Designing a nanobody against a PadR-family regulator

The target is a bacterial protein from the Terrabacteria group that contains the N-terminal domain of a PadR transcription regulator. The sequence used here may represent only one domain of the protein.

Target sequence: MRDNVSGGALTETSLLVLLSVYEELHGYGIKLFIEEKTKGRVVLGMGTLYGAIKNLSKKGWIAESSREDGKINYIITEEGKEQVNNEKIRLKRLQNLIDEIGGESNDKN

The binder is a nanobody, a single antibody domain of 112 residues, whose binding loops are called CDR1, CDR2 and CDR3.

Starting design: EVQLVESGGGLVQAGGSLRLSCVASGIIVDDSQIAWYRQPPGNERDWVATIVRRSIVYADSVKGRFTVSRDNAKNTLYLQMNSLEPEDTATYYCWDYDNRIWGQGTLVTVSS

Structure prediction before any mutation:
Amino acid sequence: MRDNVSGGALTETSLLVLLSVYEELHGYGIKLFIEEKTKGRVVLGMGTLYGAIKNLSKKGWIAESSREDGKINYIITEEGKEQVNNEKIRLKRLQNLIDEIGGESNDKN
Amino acid sequence: EVQLVESGGGLVQAGGSLRLSCVASGIIVDDSQIAWYRQPPGNERDWVATIVRRSIVYADSVKGRFTVSRDNAKNTLYLQMNSLEPEDTATYYCWDYDNRIWGQGTLVTVSS
């Protein structure tokens, strides 16, 4: 299990699952949300998806919030939102480093 | 063996308060994802709140009126219910996410 509390990166799967549950969503809905938002680039198998959900739940970044019989819904916690924000900052810093060493994209537009 | 035992239910007047307890054995409450659910008479089970690590999430219908807390020394989860309304009438259950275990429930009746 990856420990992101110490400042490590989120996996792409973890980030996408977190983003998908800013509003309550059940597992299959999470899969469809990710497919739609990534325009089909990311298609998770159900085993991978529920493995990620279990991992994020154990970290306290998402919670079960079932509202209807027969469906388990998930919702991001405040700690989960903090992790998304930390990842956003990390990615921005990496983007800046890529621009510095590999070329600048912002100045040319 | 994992067990969850709810208590503290009873009859209360609208506007009143009640505190429910969920005593756990076989798990450590502080290390677990545990939720409160309720089942109104003749209706399906509704989610009330979940505690996981330092985070607590509430259903919109109870936000601001209900508060979840832990007593780690007693391995107990509490649900403080304030400003109770007749629609809060239900059997209240604990749910442990990892072991998929329900408690037996405690009945709360709110009279108008």

Both chains are numbered sequentially, not by an antibody numbering scheme. All structures and effects on binding are computed, not measured, and may be mistaken.

The site centers on a target strand running from Ile62 to Arg67, with Ile75 on a neighboring strand. Nearby lie a helix carrying Ser57 and Lys58, loop residues Gly60 and Thr77, and a second helix carrying Glu78 and Glu79. Each variant is made from, and compared with, the best design so far, called the working design.

1. What does S55L do in CDR2? Predicted affinity decreases. The binder's Ser55 rests against target Thr77 and hydrogen-bonds to Glu79. Leucine is larger and has no hydroxyl to offer, and the variant cannot be placed on the target with confidence. Either the bulk or the missing polar group could be responsible. The starting design remains the working design.

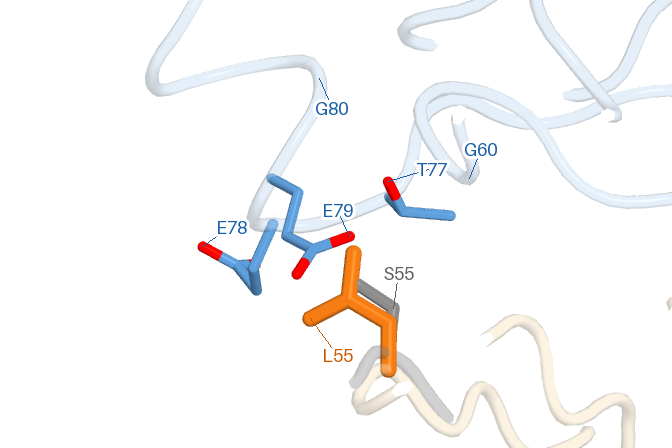
S55L is overlaid on the earlier design's pose near target Thr77 and Glu79, with the old side chain gray, the new one orange and target residues blue. In every panel, a dashed line is a polar contact in that particular model; the text goes by what most predictions agree on, which may be fewer bonds.

2. How does T50G, also in CDR2, compare? It ranks worse and is dropped. The binder's Thr50 touches target Ala63 and forms a hydrogen bond with the backbone of Glu64. Glycine yields no reliable model of the complex, perhaps because it removes both the packing surface and the hydroxyl.

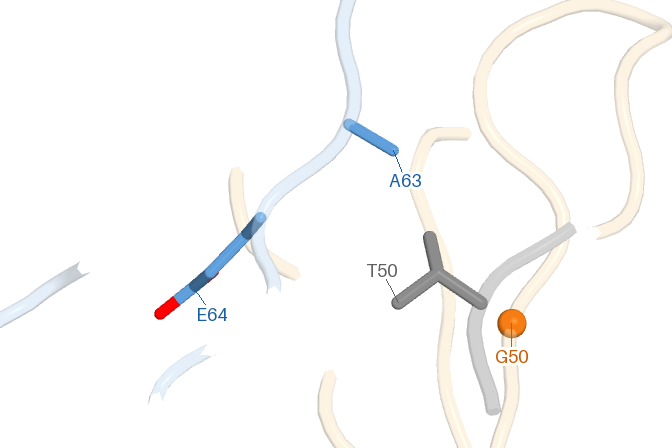
T50G is overlaid on the earlier design's pose beside target Ala63 and Glu64.

3. What happens with Y97A in CDR3? The change is predicted to be beneficial. The binder's Tyr97 lies against target Glu64 and Tyr74, whereas alanine only grazes Glu64. Elsewhere, binder Arg100 gains a salt bridge to target Glu64, and the backbone of binder Arg54 gains a hydrogen bond to target Glu79. Removing the ring may let the binder settle into a better position, which would outweigh the lost packing. Y97A joins the working design.

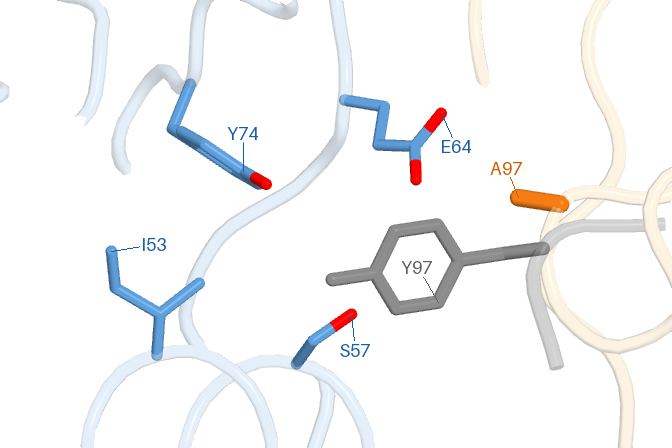
Y97A is shown with target Ser57, Glu64 and Tyr74.

4. How does the design respond to S55G? Predicted affinity decreases sharply, and the change is discarded. The binder's Ser55 now hydrogen-bonds to both the side chain and the backbone of target Glu79 while touching Thr77. With glycine, the placement of the binder becomes uncertain. Since glycine cannot crowd anything, the serine seems to contribute more than small size.

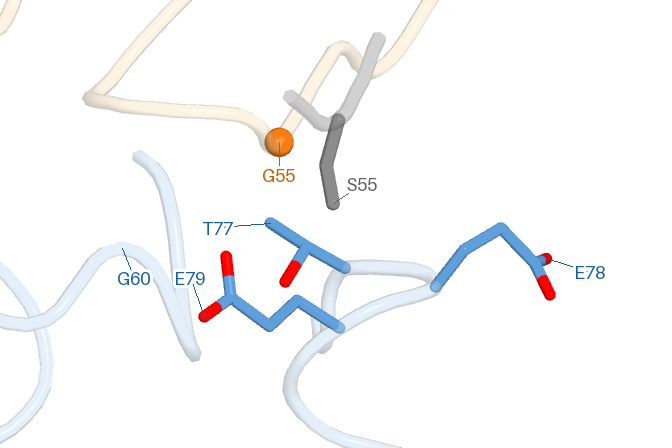
S55G is shown near target Thr77, Glu78 and Glu79.

5. What comes of pairing S55L/V57E in CDR2? The variant ranks far worse and has no dependable pose, so neither change is kept. Besides giving up the bonds from binder Ser55 to target Glu79, it replaces binder Val57, which sits on target Ile75 and Thr77. A carboxylate seems poorly suited to that largely nonpolar patch, but S55L is already unfavorable alone, and the glutamate's share is unknown.

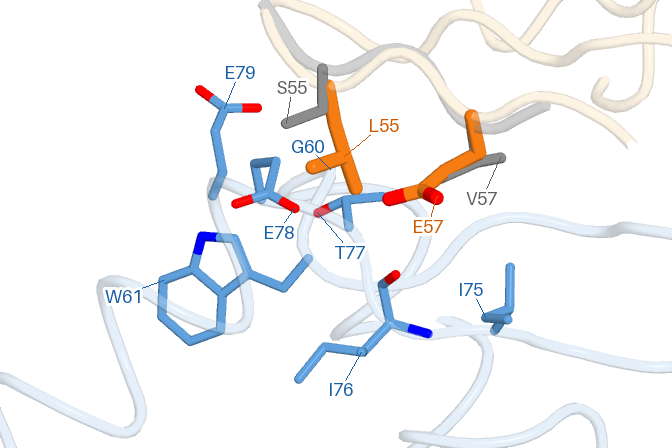
S55L/V57E is overlaid on the earlier design's pose near target Ile75, Thr77 and Glu79.

6. How does S55A/A97M fare, with changes in CDR2 and CDR3? It is predicted to be strongly deleterious and is set aside. Alanine at binder position 55 lacks the hydroxyl that reaches target Glu79. Methionine restores bulk at binder position 97, where alanine has only a faint contact with target Glu64. No trustworthy complex emerges, and either change could be the cause.

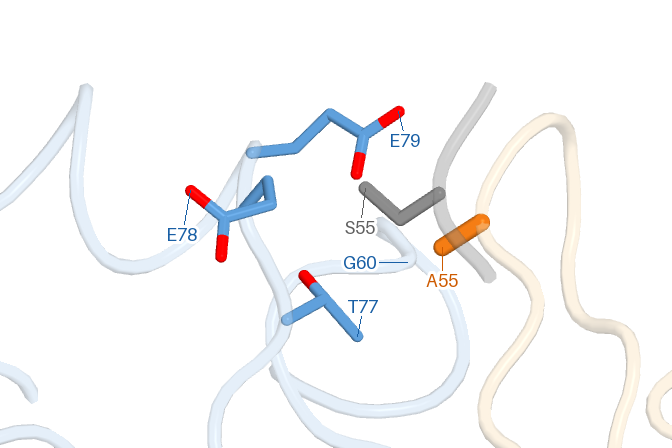
S55A is shown near target Thr77 and Glu79.

7. What is the effect of Q33R in CDR1? Predicted affinity decreases greatly, so glutamine stays. The binder's Gln33 hydrogen-bonds to target Ser57 and the backbone of Glu64, and lies against Ala63. Its neutral amide can both donate and accept hydrogen bonds. Arginine is longer, charged and only a donor, which may explain why the variant finds no convincing position on the target.

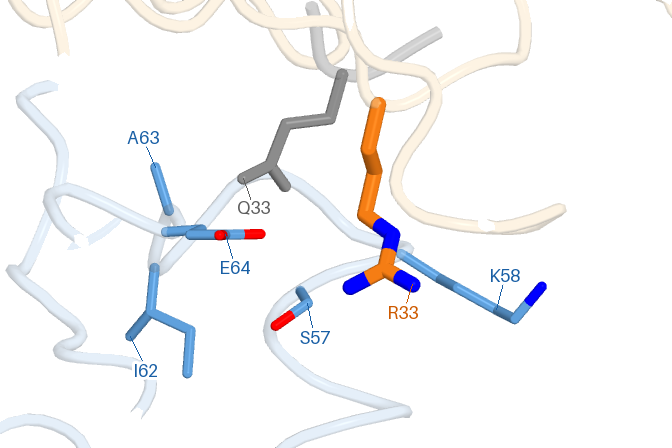
Q33R is shown with target Ser57, Ala63 and Glu64.

8. What follows from W95L/R100Q in CDR3? This variant ranks better. The binder's Trp95 hydrogen-bonds to target Glu64, while leucine just brushes Glu64 and Arg67. The binder's Arg100 forms a salt bridge with Glu64 but also sits near the like charge of target Arg67, and glutamine replaces this arrangement with a hydrogen bond to Arg67. Binder framework residue Tyr37 now bonds to Glu64 and packs against it and Arg67, although binder Ser55 loses its bond to the target's Glu79 backbone. Less repulsion and more room for Tyr37 are plausible reasons for the gain, but neither change can be credited alone. Both are carried forward.

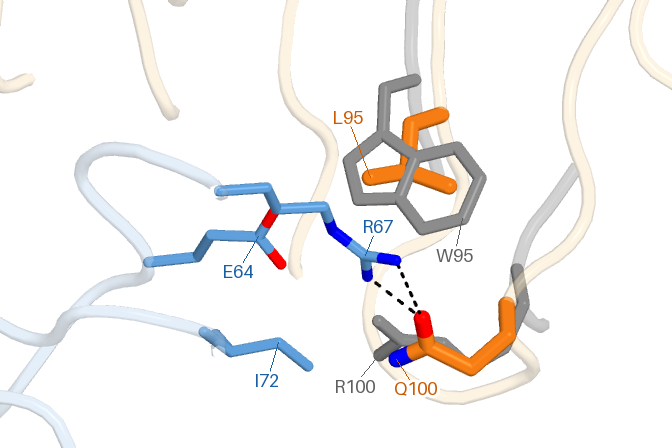
W95L/R100Q is shown with target Glu64, Arg67 and Ile72.

9. Where does T50R/V57F in CDR2 rank? It ranks far worse, leaving the working design as it is. The binder's Thr50 fits against target Ala63 and the Glu64 backbone, and binder Val57 against target Ile75. Both replacements are much larger, and the complex is no longer modelled confidently. Crowding against the strands is a reasonable guess, though it cannot be assigned to one position.

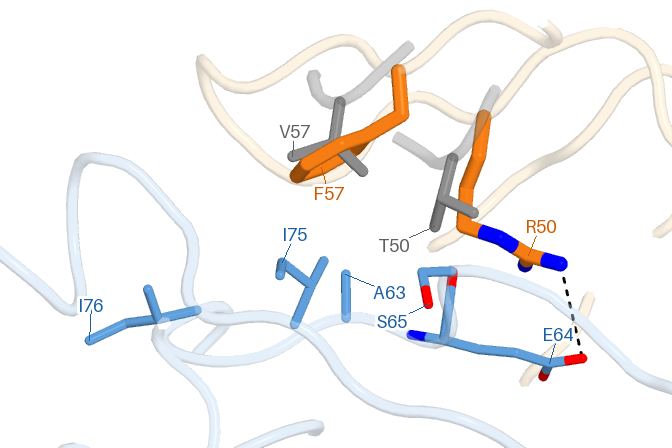
T50R/V57F is shown near target Ala63, Glu64 and Ile75.

10. What about S55D/V57F in the same loop? Predicted affinity decreases, and the pair is not kept. Binder Asp55 still touches target Thr77, but bonds to the backbone of Glu78 in place of serine's bond to Glu79. Binder Phe57 spreads from target Ile75 onto Ala63 and Thr77. Binder Gln33 gains a bond to target Ser57, yet binder Trp47 loses its bond to the Glu64 backbone, and binder Thr50 and Arg53 lose their packing on target Ala63 and Gly60. The new contacts appear to come at the expense of the existing fit.

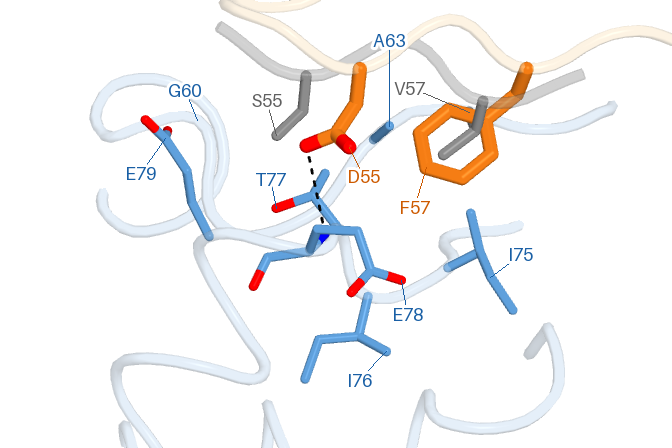
S55D/V57F is shown with target Ala63, Ile75, Thr77, Glu78 and Glu79.

11. What does D98L do in CDR3? Predicted affinity increases. The binder's Asp98 forms a salt bridge with target Lys58 in the starting design, but has no consistent target contact in the working design. Leucine lies against target Ser57 and Lys58, probably taking advantage of the nonpolar stretch of the lysine side chain. Binder Gln33 also gains a bond to the target's Ser57 backbone, and binder Ala97 now packs against target Glu64. D98L enters the working design.

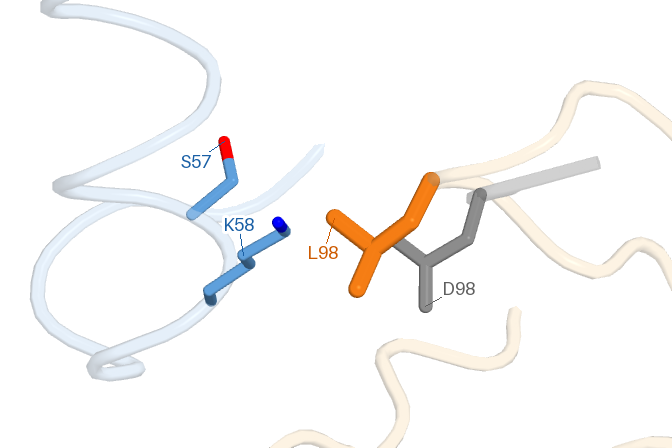
D98L is shown beside target Ser57 and Lys58.

12. How does V52L in CDR2 turn out? It is predicted to be highly deleterious, and valine is retained. The binder's Val52 rests on target Gly60, and leucine reaches Ala63 and Thr77 as well. However, binder Arg53 loses its contacts with target Gly60 and the Lys58 backbone, and binder Arg54 loses its backbone bond to target Glu79. The longer side chain seems to push the neighboring loop residues out of place.

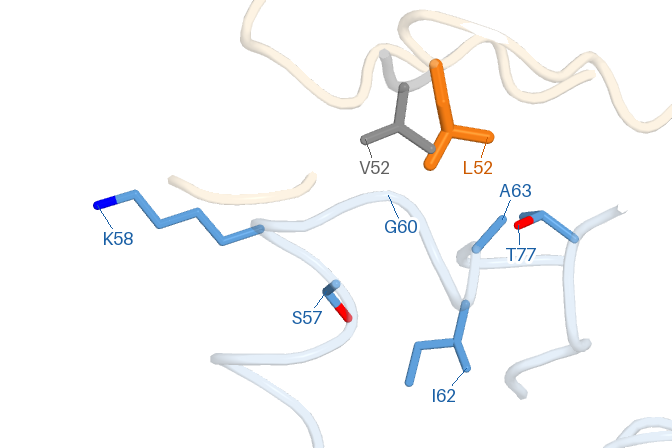
V52L is shown with target Lys58, Gly60, Ala63 and Thr77.

13. What is the result of T50M/A97S, in CDR2 and CDR3? The pair ranks far worse and is dropped. Methionine replaces the short, polar binder Thr50 beside target Ala63 and Glu64, while serine adds a hydroxyl where binder Ala97 touches Glu64. The binder's position cannot be established. Losing the threonine's hydrogen bond would fit the result for T50G, but the serine may also contribute.

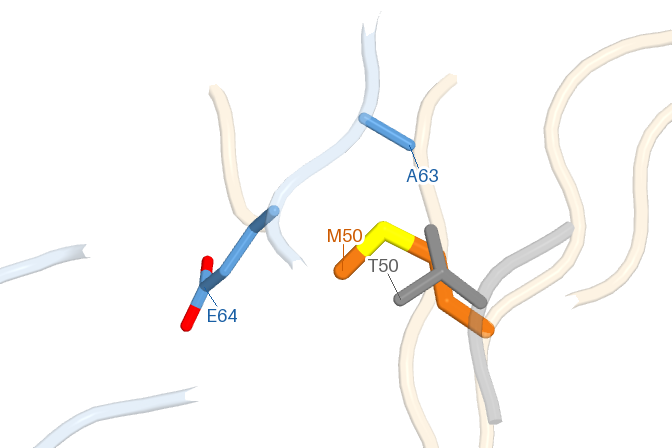
T50M is shown beside target Ala63 and Glu64.

14. How does R53Q/L98W, also spanning CDR2 and CDR3, compare? Predicted affinity decreases steeply, and neither change is adopted. Binder Gln53 keeps arginine's contacts with target Gly60 and the Lys58 backbone, and adds Lys59. Binder Trp98 keeps leucine's contacts and adds target Lys54, while binder Tyr37 and Val57 also touch more of the target. Against this, binder Gln33 loses its bonds to the backbone of target Ser57 and Ile62, and binder Arg54 loses its bond to target Glu79. Those bonds may matter more than the added surface, though the effects of the two changes cannot be separated.

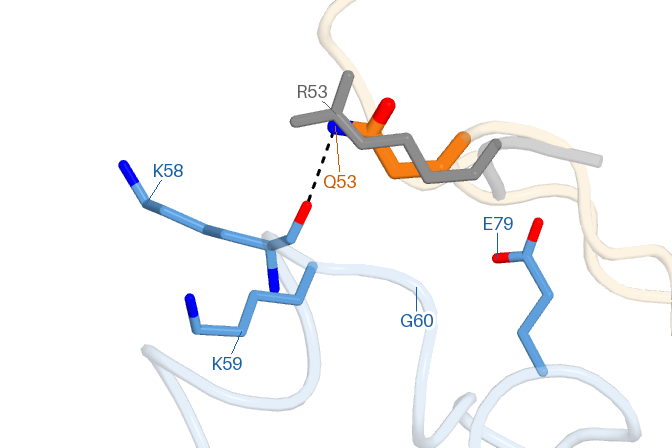
R53Q is shown with target Lys58, Lys59 and Gly60.

15. What happens with Q33D in CDR1? The variant ranks far worse and is discarded. By now the binder's Gln33 bonds to the backbone of target Ser57, Ile62 and Glu64, and packs against Ala63. Aspartate is shorter and cannot donate hydrogen bonds to backbone carbonyls, and it gives no reliable complex. Taken with Q33R, this suggests a preference for glutamine's length and neutral amide.

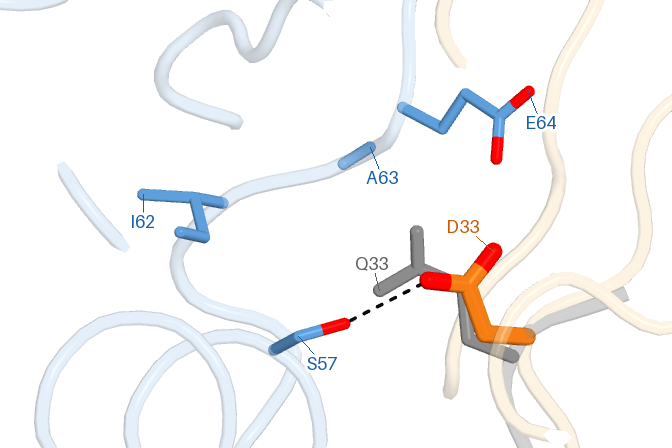
Q33D is shown with target Ser57, Ile62, Ala63 and Glu64.

16. What does R53K/V57Y bring to CDR2? A large decrease in predicted affinity follows, so the pair is left out. Binder Lys53 touches target Gly60 and Glu79 but lacks arginine's bond to the Lys58 backbone. Binder Tyr57 leaves target Ile75 for Ala63, Thr77 and a bond to the Glu78 backbone. Binder Tyr37 gains a bond to target Arg67, but binder Trp47, Thr50 and Ser55 lose contacts with target Glu64, Ala63 and Thr77, respectively. The resemblance to S55D/V57F hints that a ring at binder position 57 shifts the interface, although it is never tested alone.

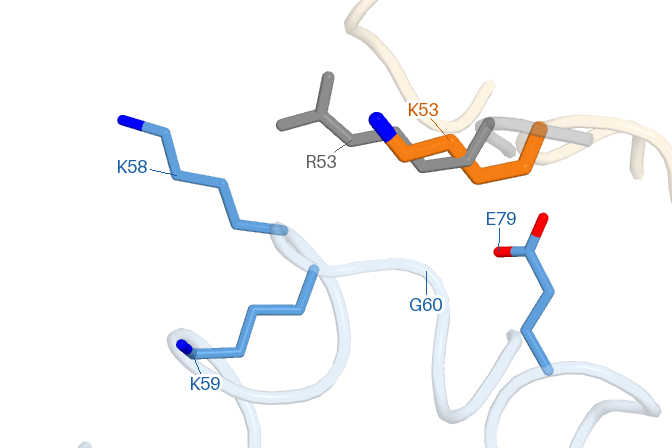
R53K is shown with target Lys58, Gly60 and Glu79.

17. How does S55R in CDR2 fare? It is predicted to be strongly deleterious, so serine stays. Binder Arg55 lies against target Glu78 and Glu79, but without serine's hydrogen bonds to Glu79 or its contact with Thr77. Binder Arg53, Arg54 and Val57 also lose contacts with target Gly60, Glu79 and Ile75, respectively. Opposite charge apparently cannot make up for the close fit of a small hydroxyl-bearing side chain.

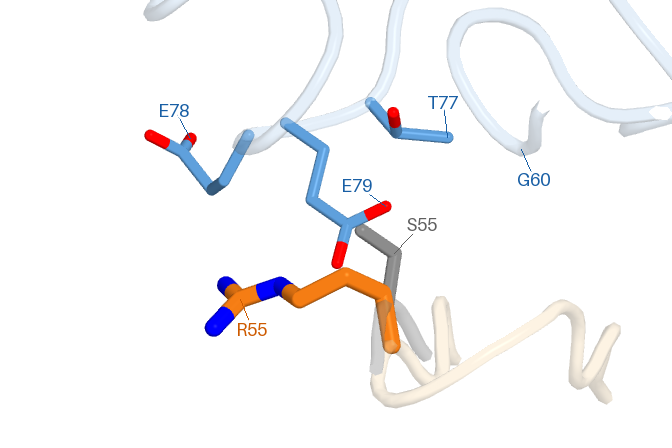
S55R is shown with target Thr77, Glu78 and Glu79.

18. What is the effect of V52P in CDR2? It ranks worse and is not retained. Proline keeps the contact between binder position 52 and target Gly60, and adds Thr77. Binder Ser55 loses its packing on Thr77, while binder Tyr37 gains a bond to target Arg67. These small shifts do not clearly explain the result, though proline's rigid backbone may alter the loop.

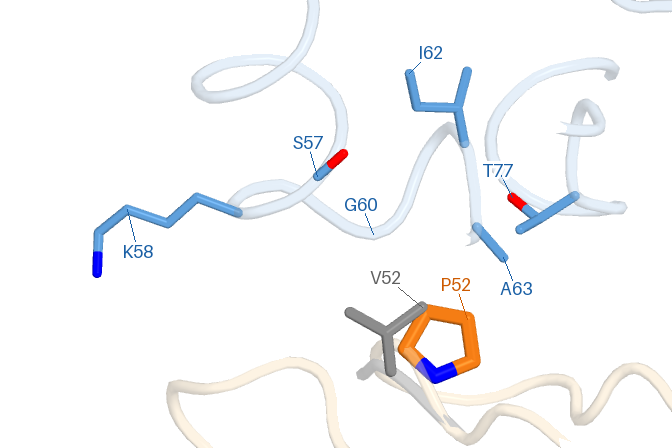
V52P is shown with target Gly60, Ala63 and Thr77.

19. What comes of T50V/L98Y, in CDR2 and CDR3? Predicted affinity decreases sharply, and the working design stands. Valine has the shape of binder Thr50 but no hydroxyl for the target's Glu64 backbone. Tyrosine puts a ring where binder Leu98 meets target Ser57 and Lys58. The variant has no credible pose, and either the missing hydroxyl or the added bulk could account for that.

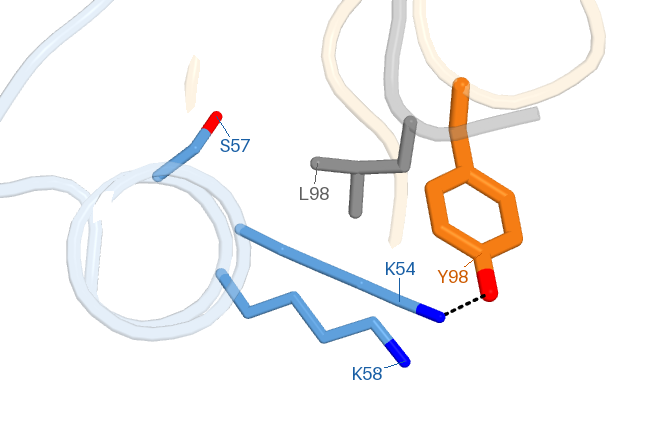
L98Y is shown near target Lys54, Ser57 and Lys58.

The best design overall is the one reached in variant 11, carrying W95L/Y97A/D98L/R100Q, all in CDR3. It ranks far better than the starting design, and its interface is predicted with confidence.

Final design: EVQLVESGGGLVQAGGSLRLSCVASGIIVDDSQIAWYRQPPGNERDWVATIVRRSIVYADSVKGRFTVSRDNAKNTLYLQMNSLEPEDTATYYCLDALNQIWGQGTLVTVSS

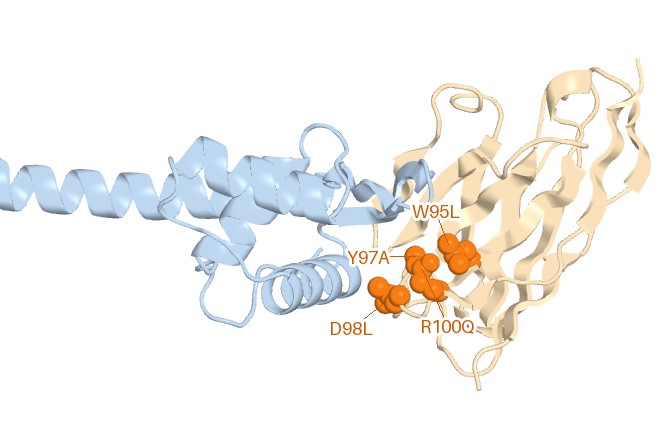
The whole final complex is shown with the target pale blue, the binder pale orange and the side chains that differ from the start as orange spheres.

On this target, the predictions favor a binder that hydrogen-bonds to the exposed backbone from Ser57 to Glu64. Binder position 33 is best served by glutamine, and position 50 by a short, polar threonine. Framework residues Tyr37 and Trp47 extend the contact along the target strand from Glu64 to Arg67. In CDR2, the predictions favor valine at 52 against target Gly60, and a small hydroxyl at 55 for target Glu79, which the backbone of binder Arg54 also reaches. Binder Arg53, at the target's Lys58 backbone, and binder Val57, on target Ile75, are worth keeping, though they are only changed in pairs.

In CDR3, the predictions favor alanine over tyrosine at 97, leucine at 98 against the target helix, and leucine at 95 together with a neutral glutamine at 100 near target Arg67. They disfavor a charge at binder position 33, the loss of the hydroxyls at 50 and 55, and larger side chains in CDR2, where added contacts repeatedly come with the loss of hydrogen bonds nearby.